Fitting a nanobody to an immunity protein 52 domain-containing protein

The surface our nanobody covers is a stretch of beta strands bordered by loops and helices, where hydrophobic side chains lie among charged ones. It belongs to our target, an immunity protein 52 domain-containing protein.

Here is the target: MAVVFEQLGAIAKAIHSHAPTLSTWYLTGDTKEEAHLYPAFENWKPTTPALAVLRTEFSDAPHQPQIISLWDGGDDESTGATLTFLVASKERPKKIEADFNDEAIFSADQAIDVVRDITQLTSPAYVTVEPFGYVDKQVFDDKPGVGWMLYLPKVITQQQVPEARALIPVPAKGKQAGTIIVSVTDAPFSVDNPEHVAIANRIEIRLVDQDLLPAYVEI

And here is the starting binder: EVQLVESGGGLVQPGGSLRLSCAASGRIFDFFAMGWFRQAPGKGRELVASIFGSPGEAYYPDSVEGRFTISRDNAKRMVYLQMNSLRAEDTAVYYCAAISHRYYGPPHYYWGQGTQVTVSS

Predicted complex (target, then binder):
């Protein structure tokens, strides 16, 4: 529990470095008062009260997958954020998801930097950046989609994926360990723009053709 | 407002099958995960199946693995639980539950009202 929660703190810190208004995170709750009682972090480290609450909540069902959700305390549909963590084993998370109600909270460059930071912290099998609703428009339902951006822990070249509008090395310098594939570079990705979806989908198909896109069962 | 409505419960003999359905209604709702929980008399709620909105993976505890199957119809915002090889110990009220991607105040989990499943000769 504590190790997993420390990882959430490091991720929240990385997000904060590019979104300074996201400075405070709370455990969720059943009432608005309860949902503000327990700050999750102090100096980006888990608070003792938050850990105690989580240990109590999971003590009756330690064998089940656990979902840990944090929110920034914003009760406005346009500005709040949620950070959700799925724990299927005690050693590492199965899934980490950050949701931002402000779809313009990051520029493309800021999103790339957040993805780089997260890959250094978690060594993920993939990372996606996508708007709500994109999952219903991707090509393959058993594989990650591209959306706006897809990180894979592979060296991917323009010759392999000529449809990609950018291929960003990770790390930025030194020996490349992975690639951020960017579908749209001249505007924020919109699920309602059929050209954006078409570009993302052509990249997705190319990645499968090149045997570069794993199925979820292989991850 | 999101409402979850279960259907398909009933009485069935041991070894039989039932299919439960869960419909989300009200506002359009994207789920981080949906699942089925059950609660037998005098016991706590127990997860019996879950499925994520993406990547669409399913999880089962050992007690139902191989017998229960969760599935999802994304277009209709429906989740199903196919229960096969039912046993007396599966008797419980079954609840559909969901967690949305976003949280900006309670509720965190959305729950249905439950549907009774009784496995008896």
């Amino acid at each position: 529990m504590a190790v997993v929660f420390e990882q959430l703190g490091a991720i929240a810190k990385a997000i904060h470095s590019h979104a300074p208004t996201l400075s405070t995170w709370y455990l969720t709750g059943d009432t608005k008062e309860e949902a503000h009682l327990y700050p999750a972090f102090e100096n980006w480290k888990p608070t003792t009260p938050a850990l105690a609450v989580l240990r109590t909540e999971f003590s009756d069902a330690p064998h089940q997958p656990q979902i840990i959700s944090l929110w920034d305390g914003g009760d406005d549909e346009s500005t709040g954020a949620t950070l959700t963590f799925l724990v299927a084993s005690k050693e590492r998370p199965k899934k980490i998801e950050a949701d931002f109600n402000d779809e313009a909270i990051f520029s493309a460059d800021q999103a790339i930097d957040v993805v780089r930071d997260i890959t250094q912290l978690t060594s993920p099998a993939y990372v996606t950046v996508e708007p709500f609703g994109y999952v219903d428009k991707q090509v393959f339902d058993d594989k990650p989609g591209v959306g706006w951006m897809l990180y894979l822990p592979k060296v991917i070249t323009q010759q392999q994926v000529p449809e990609a509008r950018a291929l960003i090395p990770v790390p930025a310098k030194g020996k490349q360990a992975g690639t951020i594939i960017v579908s749209v570079t001249d505007a924020p990705f919109s699920v309602d723009n059929p050209e954006h979806v078409a570009i993302a989908n052509r990249i997705e198909i190319r990645l499968v053709d090149q045997d570069l896109l794993p199925a979820y069962v292989e991850i | 407002e999101v409402q979850l409505v279960e259907s398909g419960g009933g009485l069935v003999q041991p070894g039989g099958s039932l299919r439960l359905s869960c419909a989300a209604s009200g506002r359009i709702f994207d789920f981080f995960a949906m699942g089925w929980f059950r609660q037998a008399p005098g016991k706590g709620r127990e997860l019996v199946a879950s499925i994520f909105g993406s990547p669409g993976e399913a999880y089962y505890p050992d007690s139902v693995e191989g017998r229960f199957t969760i599935s999802r119809d994304n277009a209709k915002r429906m989740v199903y639980l196919q229960m096969n090889s039912l046993r007396a110990e599966d008797t419980a009220v079954y609840y559909c539950a969901a967690i949305s991607h976003r949280y900006y105040g309670p509720p965190h989990y959305y729950w249905g009202q439950g549907t009774q499943v009784t496995v008896s000769s």

All the structures and outcomes we discuss are computed, not measured. Numbering runs sequentially along each chain, with no antibody scheme. In each round we make changes to the best design so far, the parent, and compare the variant with it.

1. Introduced into the starting binder, Phe32→Ser + Tyr104→Phe is a large setback for predicted binding. In the parent, Phe32 of CDR1 rests on the target's Ile67, Thr84, Lys95 and Glu97, while Tyr104 of CDR3 only grazes its Trp71. The variant cannot be placed reliably, so we can only suspect that serine leaves too much of that strand surface uncovered.

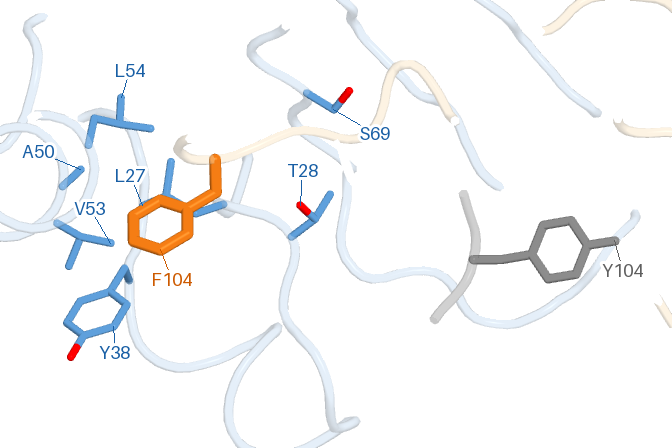
Tyr104→Phe, with the variant laid onto the parent's pose, shows the old side chain in gray, the new in orange, and target residues including Thr28, Tyr38 and Ser69 in blue. Here and below, any dashes link polar atoms that lie close in one sampled model; only those that persist from model to model count as bonds in the text.

2. Built from the same parent, Glu57→Ile + Tyr103→Arg is predicted to be a much weaker binder. Beforehand, Glu57 of CDR2 hardly reaches the target, and Tyr103 of CDR3 lies against the target's Trp71. Losing that aromatic pairing may matter, but again we have no trustworthy pose to inspect.

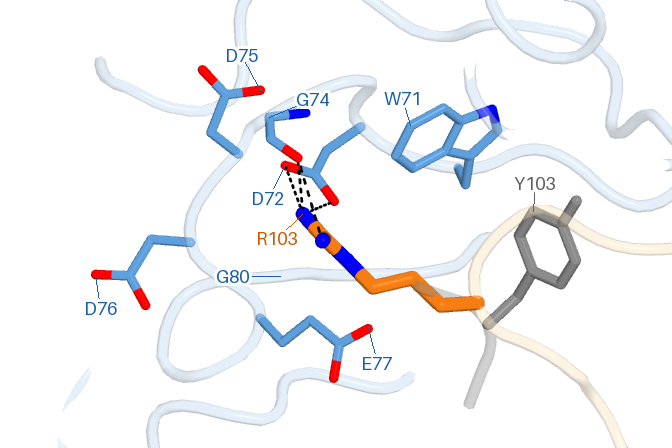
Tyr103→Arg is shown with the target's Trp71, Asp72 and Glu77.

3. All told, Pro55→Gly + Pro106→Lys is expected to bind more strongly. In CDR3, Pro106 leaned on the target's Lys32. The lysine instead meets target Thr28 and Gly29, makes a backbone-to-backbone hydrogen bond with the latter, and forms a salt bridge with the target's Glu57. In CDR2, Gly55 gives up most of the proline's contact with target Tyr216. The pose also shifts, bringing binder Phe29 onto target Gly133, Val135 and Asp136. Both the charge pair and freer loops could contribute, and we carry both changes forward.

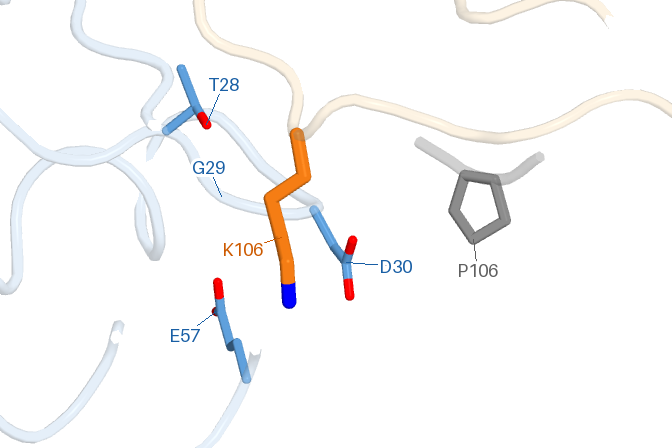
Pro106→Lys, with the old binder laid onto the new pose, appears beside target Thr28, Gly29, Asp30 and Glu57.

4. In this new parent, His101→Tyr + Tyr103→Ile deals predicted binding a heavy blow. CDR3 loses two hydrogen bonds, from His101 to target Asp99 and from Tyr103 to target Asp72. Isoleucine still touches the target's Trp71, but no longer its Glu77 or Gly80. These acidic patches seem to want well-placed hydrogen-bond donors.

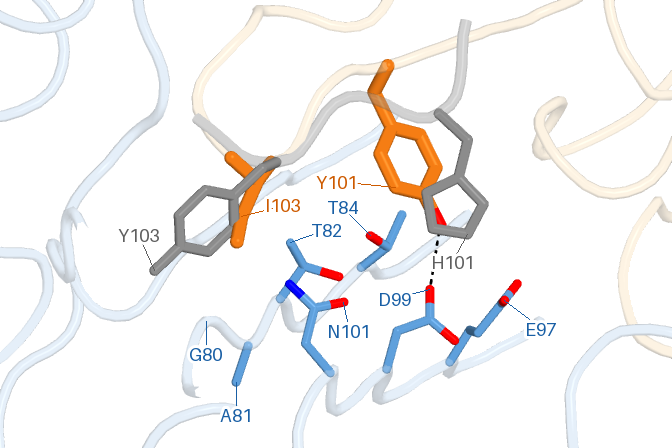
His101→Tyr + Tyr103→Ile is drawn with target Gly80, Thr82, Thr84, Glu97 and Asp99.

5. The Tyr103→Trp + Tyr109→Asp variant is modelled as a weaker binder than its parent. Tryptophan keeps the hydrogen bond to target Asp72 and touches more of the surrounding loop. However, Asp109 in CDR3 loses the tyrosine's contact with target Gln64, and binder Phe52 leaves target Lys95. The broader footprint may not repay those losses.

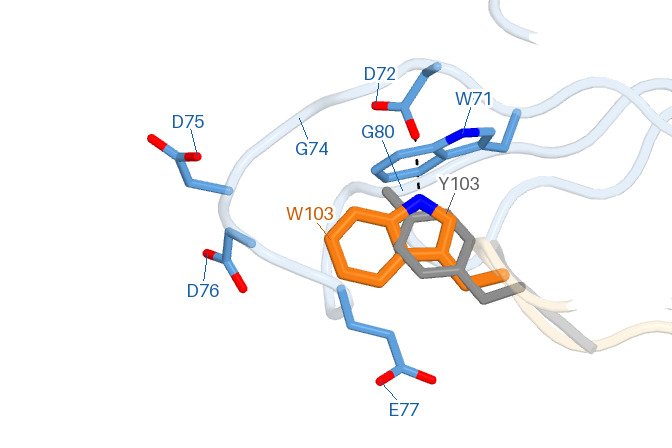
Tyr103→Trp is shown among target Trp71, Asp72, Asp75, Asp76 and Glu77.

6. Taken together, Phe29→Ser + Asp30→Tyr strengthens computed binding. In CDR1, Ser29 trades the phenylalanine's packing for a hydrogen bond to target Asp136. Position 30, previously without a steady partner, now lays a tyrosine against target Phe132, and binder Arg27 gains a salt bridge to Asp136. Plausibly, the ring is better placed here, and removing a negative charge eases the approach to that aspartate. This variant becomes the parent.

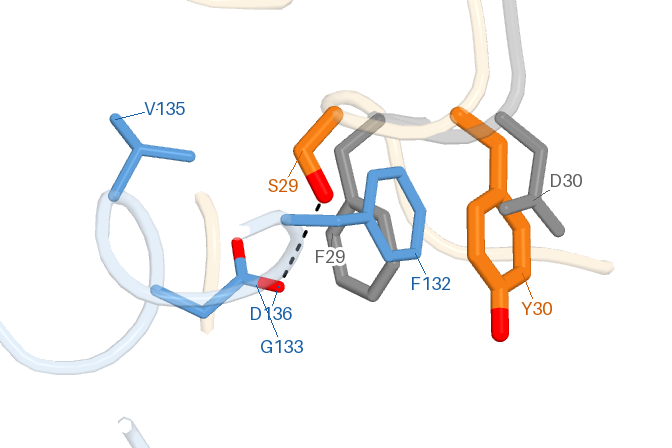
Phe29→Ser + Asp30→Tyr appears with target Phe132, Gly133, Val135 and Asp136.

7. Introduced into the updated parent, Glu57→Ile + Tyr103→Arg is a predicted setback. Arg103 forms salt bridges with target Asp72 and Glu77, which looks attractive. But binder Ile57, while still packing, cannot make the glutamate's salt bridge to target Lys95 or its hydrogen bond to target Tyr126. Those polar losses may outweigh anything arginine offers.

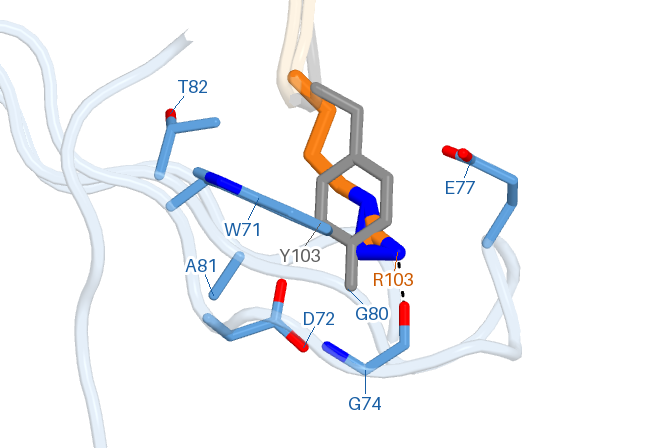
Tyr103→Arg is drawn beside target Trp71, Asp72, Gly74, Glu77 and Thr82.

8. Next comes Gly56→Thr + Tyr104→Met, computed to be by far the weaker binder. Met104 preserves the tyrosine's backbone bond to target Gly29 and its packing against Thr31, Lys32, Ala35 and Trp71. In CDR2, Thr56 touches target Tyr216 but loses glycine's backbone hydrogen bond to it, and binder Glu57 loses its salt bridge. Suspicion falls on the threonine, since this loop may need a shape that glycine adopts easily.

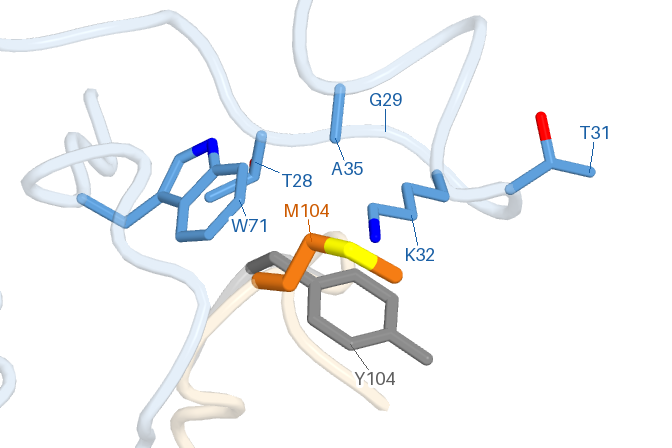
Tyr104→Met is shown with target Gly29, Thr31, Lys32, Ala35 and Trp71.

9. Overall, Phe52→Asp + His101→Ser is expected to bind more weakly. In CDR2, Phe52 covered target Leu86 and Lys95, whereas aspartate reaches only the lysine, and binder Glu57 loses its bridge to that residue. Ser101 appears too short to keep histidine's hydrogen bond with target Asp99. Either site could account for the decline.

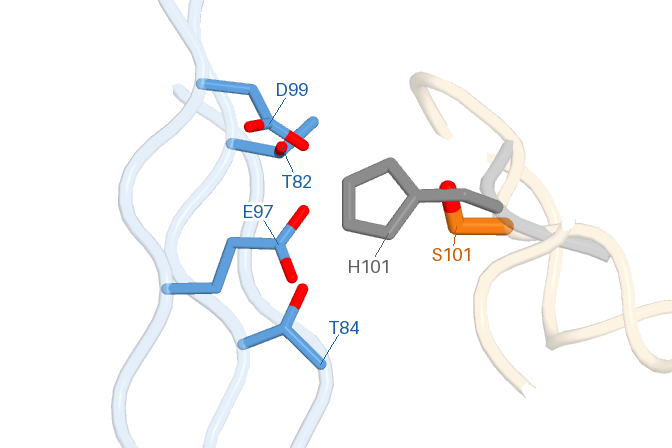
His101→Ser appears with target Thr82, Thr84, Glu97 and Asp99.

10. Placed in the parent, Arg102→Lys + Tyr104→Ser is about neutral for predicted binding. Either side chain at CDR3 position 102 merely brushes target Thr82. Ser104 lets go of target Thr31 and Ala35 but keeps the backbone bond to Gly29, while binder Asn74 gains a hydrogen bond to target Asp141. The ring at 104 looks dispensable, though we keep the parent.

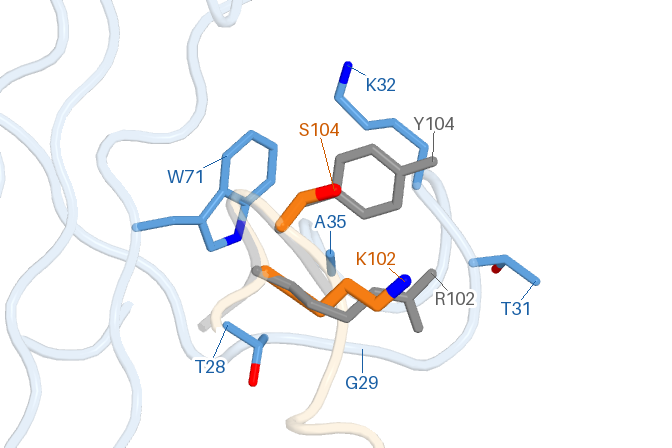
Arg102→Lys + Tyr104→Ser is drawn with target Gly29, Lys32, Ala35 and Trp71.

11. Built from that parent, Ser29→Leu + Ile99→Thr is a far weaker binder in the model. Leu29 reaches target Val135, but the binder loses both its hydrogen bond and its salt bridge to target Asp136. In CDR3, Thr99 gives up isoleucine's contact with target Ile67. We have apparently put grease at a polar site and a polar group at a greasy one.

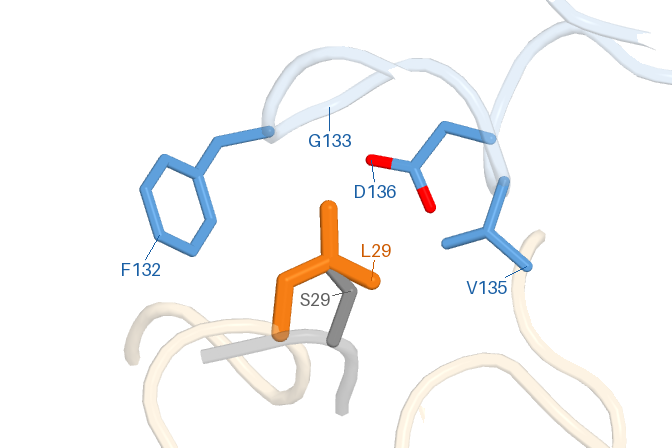
Ser29→Leu is shown beside target Phe132, Val135 and Asp136.

12. All told, Gly56→Phe + Glu57→Phe is predicted to bind much more weakly. The rings settle against target Tyr216 and Tyr126 respectively, but the hydrogen bonds to both tyrosines vanish, along with the salt bridge to target Lys95. Binder Phe52 and Ile99 also lose contacts. Bulk seems a poor substitute for this polar network.

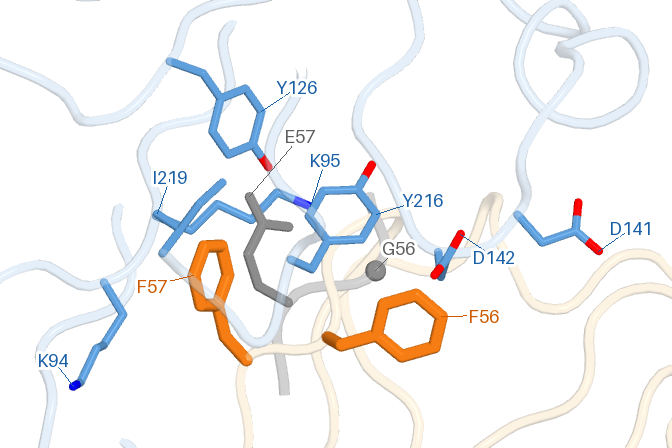
Gly56→Phe + Glu57→Phe appears among target Lys95, Tyr126 and Tyr216.

13. Introduced together, Tyr59→Asn + Tyr104→His leaves computed binding roughly where it was. Asn59 in CDR2 loses the tyrosine's packing against target Arg92, while His104 retains the backbone bond and most of its neighbors. The hydrogen bond from binder Ser54 to target Glu97 disappears, as it does in round 10, so it is probably not decisive. The parent stays.

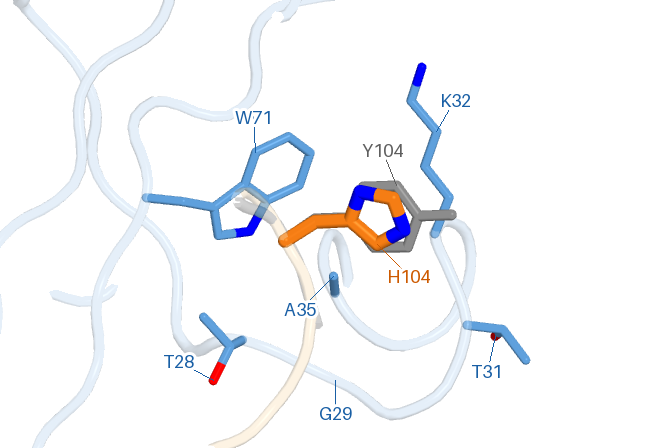
Tyr104→His is drawn with target Gly29, Lys32, Ala35 and Trp71.

14. Set against the parent, Tyr103→Ser + Lys106→Arg is predicted to be the weaker binder. Arg106 keeps the lysine's contacts and adds salt bridges to target Asp30 and Glu34. Ser103, though, scarcely reaches target Trp71 and loses the hydrogen bonds to Asp72 and the Gly74 backbone. Extra charge pairs apparently cannot make up for the tyrosine.

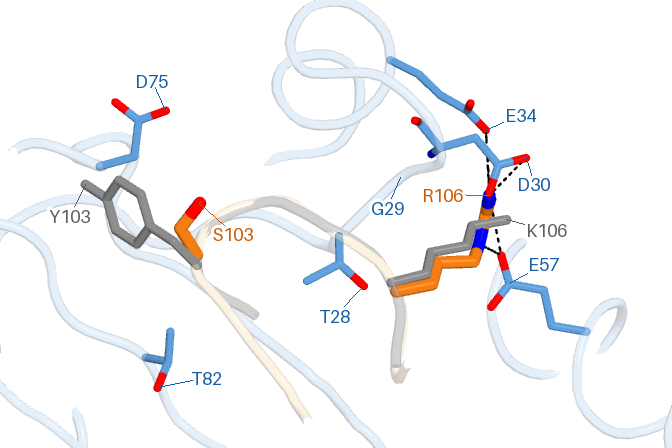
Tyr103→Ser + Lys106→Arg is shown with target Thr28, Asp30, Glu34, Glu57 and Thr82.

15. On balance, Phe52→Leu + Tyr103→Ser binds far more weakly in the model. Leucine maintains contact with target Leu86 and Lys95, but Ser103 again vacates the tyrosine's site, and binder Ile99 slips off target Ile67. The shared serine is a likely contributor, although the contacts do not clearly explain why this drop exceeds the previous one.

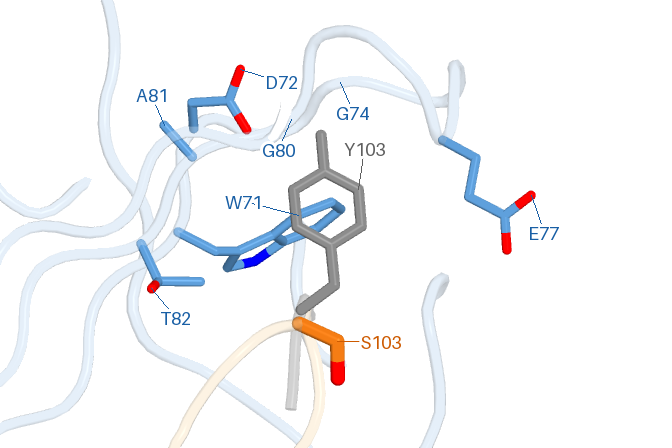
Tyr103→Ser appears beside target Trp71, Asp72, Gly74 and Glu77.

Our best design is therefore the one from round 6, carrying Phe29→Ser + Asp30→Tyr + Pro55→Gly + Pro106→Lys. Its predicted binding is far better than the starting binder's, with moderate confidence in the modelled interface.

Here is its sequence: EVQLVESGGGLVQPGGSLRLSCAASGRISYFFAMGWFRQAPGKGRELVASIFGSGGEAYYPDSVEGRFTISRDNAKRMVYLQMNSLRAEDTAVYYCAAISHRYYGKPHYYWGQGTQVTVSS

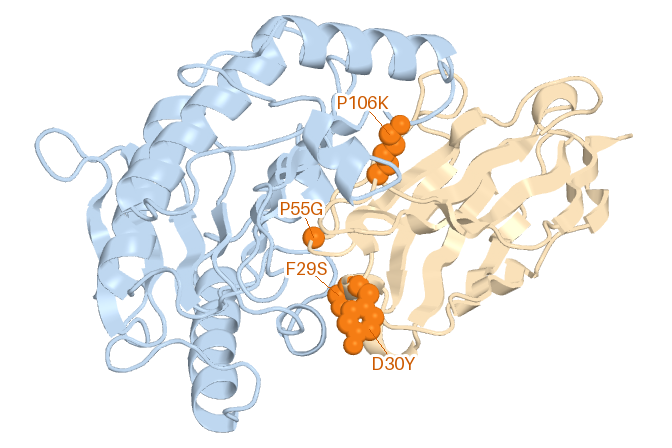
The whole final complex has the target in pale blue and the binder in pale orange, with side chains that differ from the start as orange spheres.

So what does this target want? Our changes always come in pairs, so each position's role is an inference. In CDR1, the predictions favor a small polar residue at 29, joining Arg27 at target Asp136, and an aromatic at 30 against target Phe132. Over the strands, they favor hydrophobic cover from binder Phe32, Phe52 and Ile99. In CDR2, they favor glycines at 55 and 56 and an acid at 57 facing target Lys95 and Tyr126.

In CDR3, they favor histidine at 101 for target Asp99, tyrosine at 103 to pack against target Trp71 and bond to Asp72, and a positive side chain at 106 for target Glu57. Binder positions 59, 102 and 104 appear more forgiving. The predictions argue against shrinking the hydrophobic anchors, replacing Tyr103, crowding Gly56, or swapping the polar side chains at 29 and 57 for greasy ones.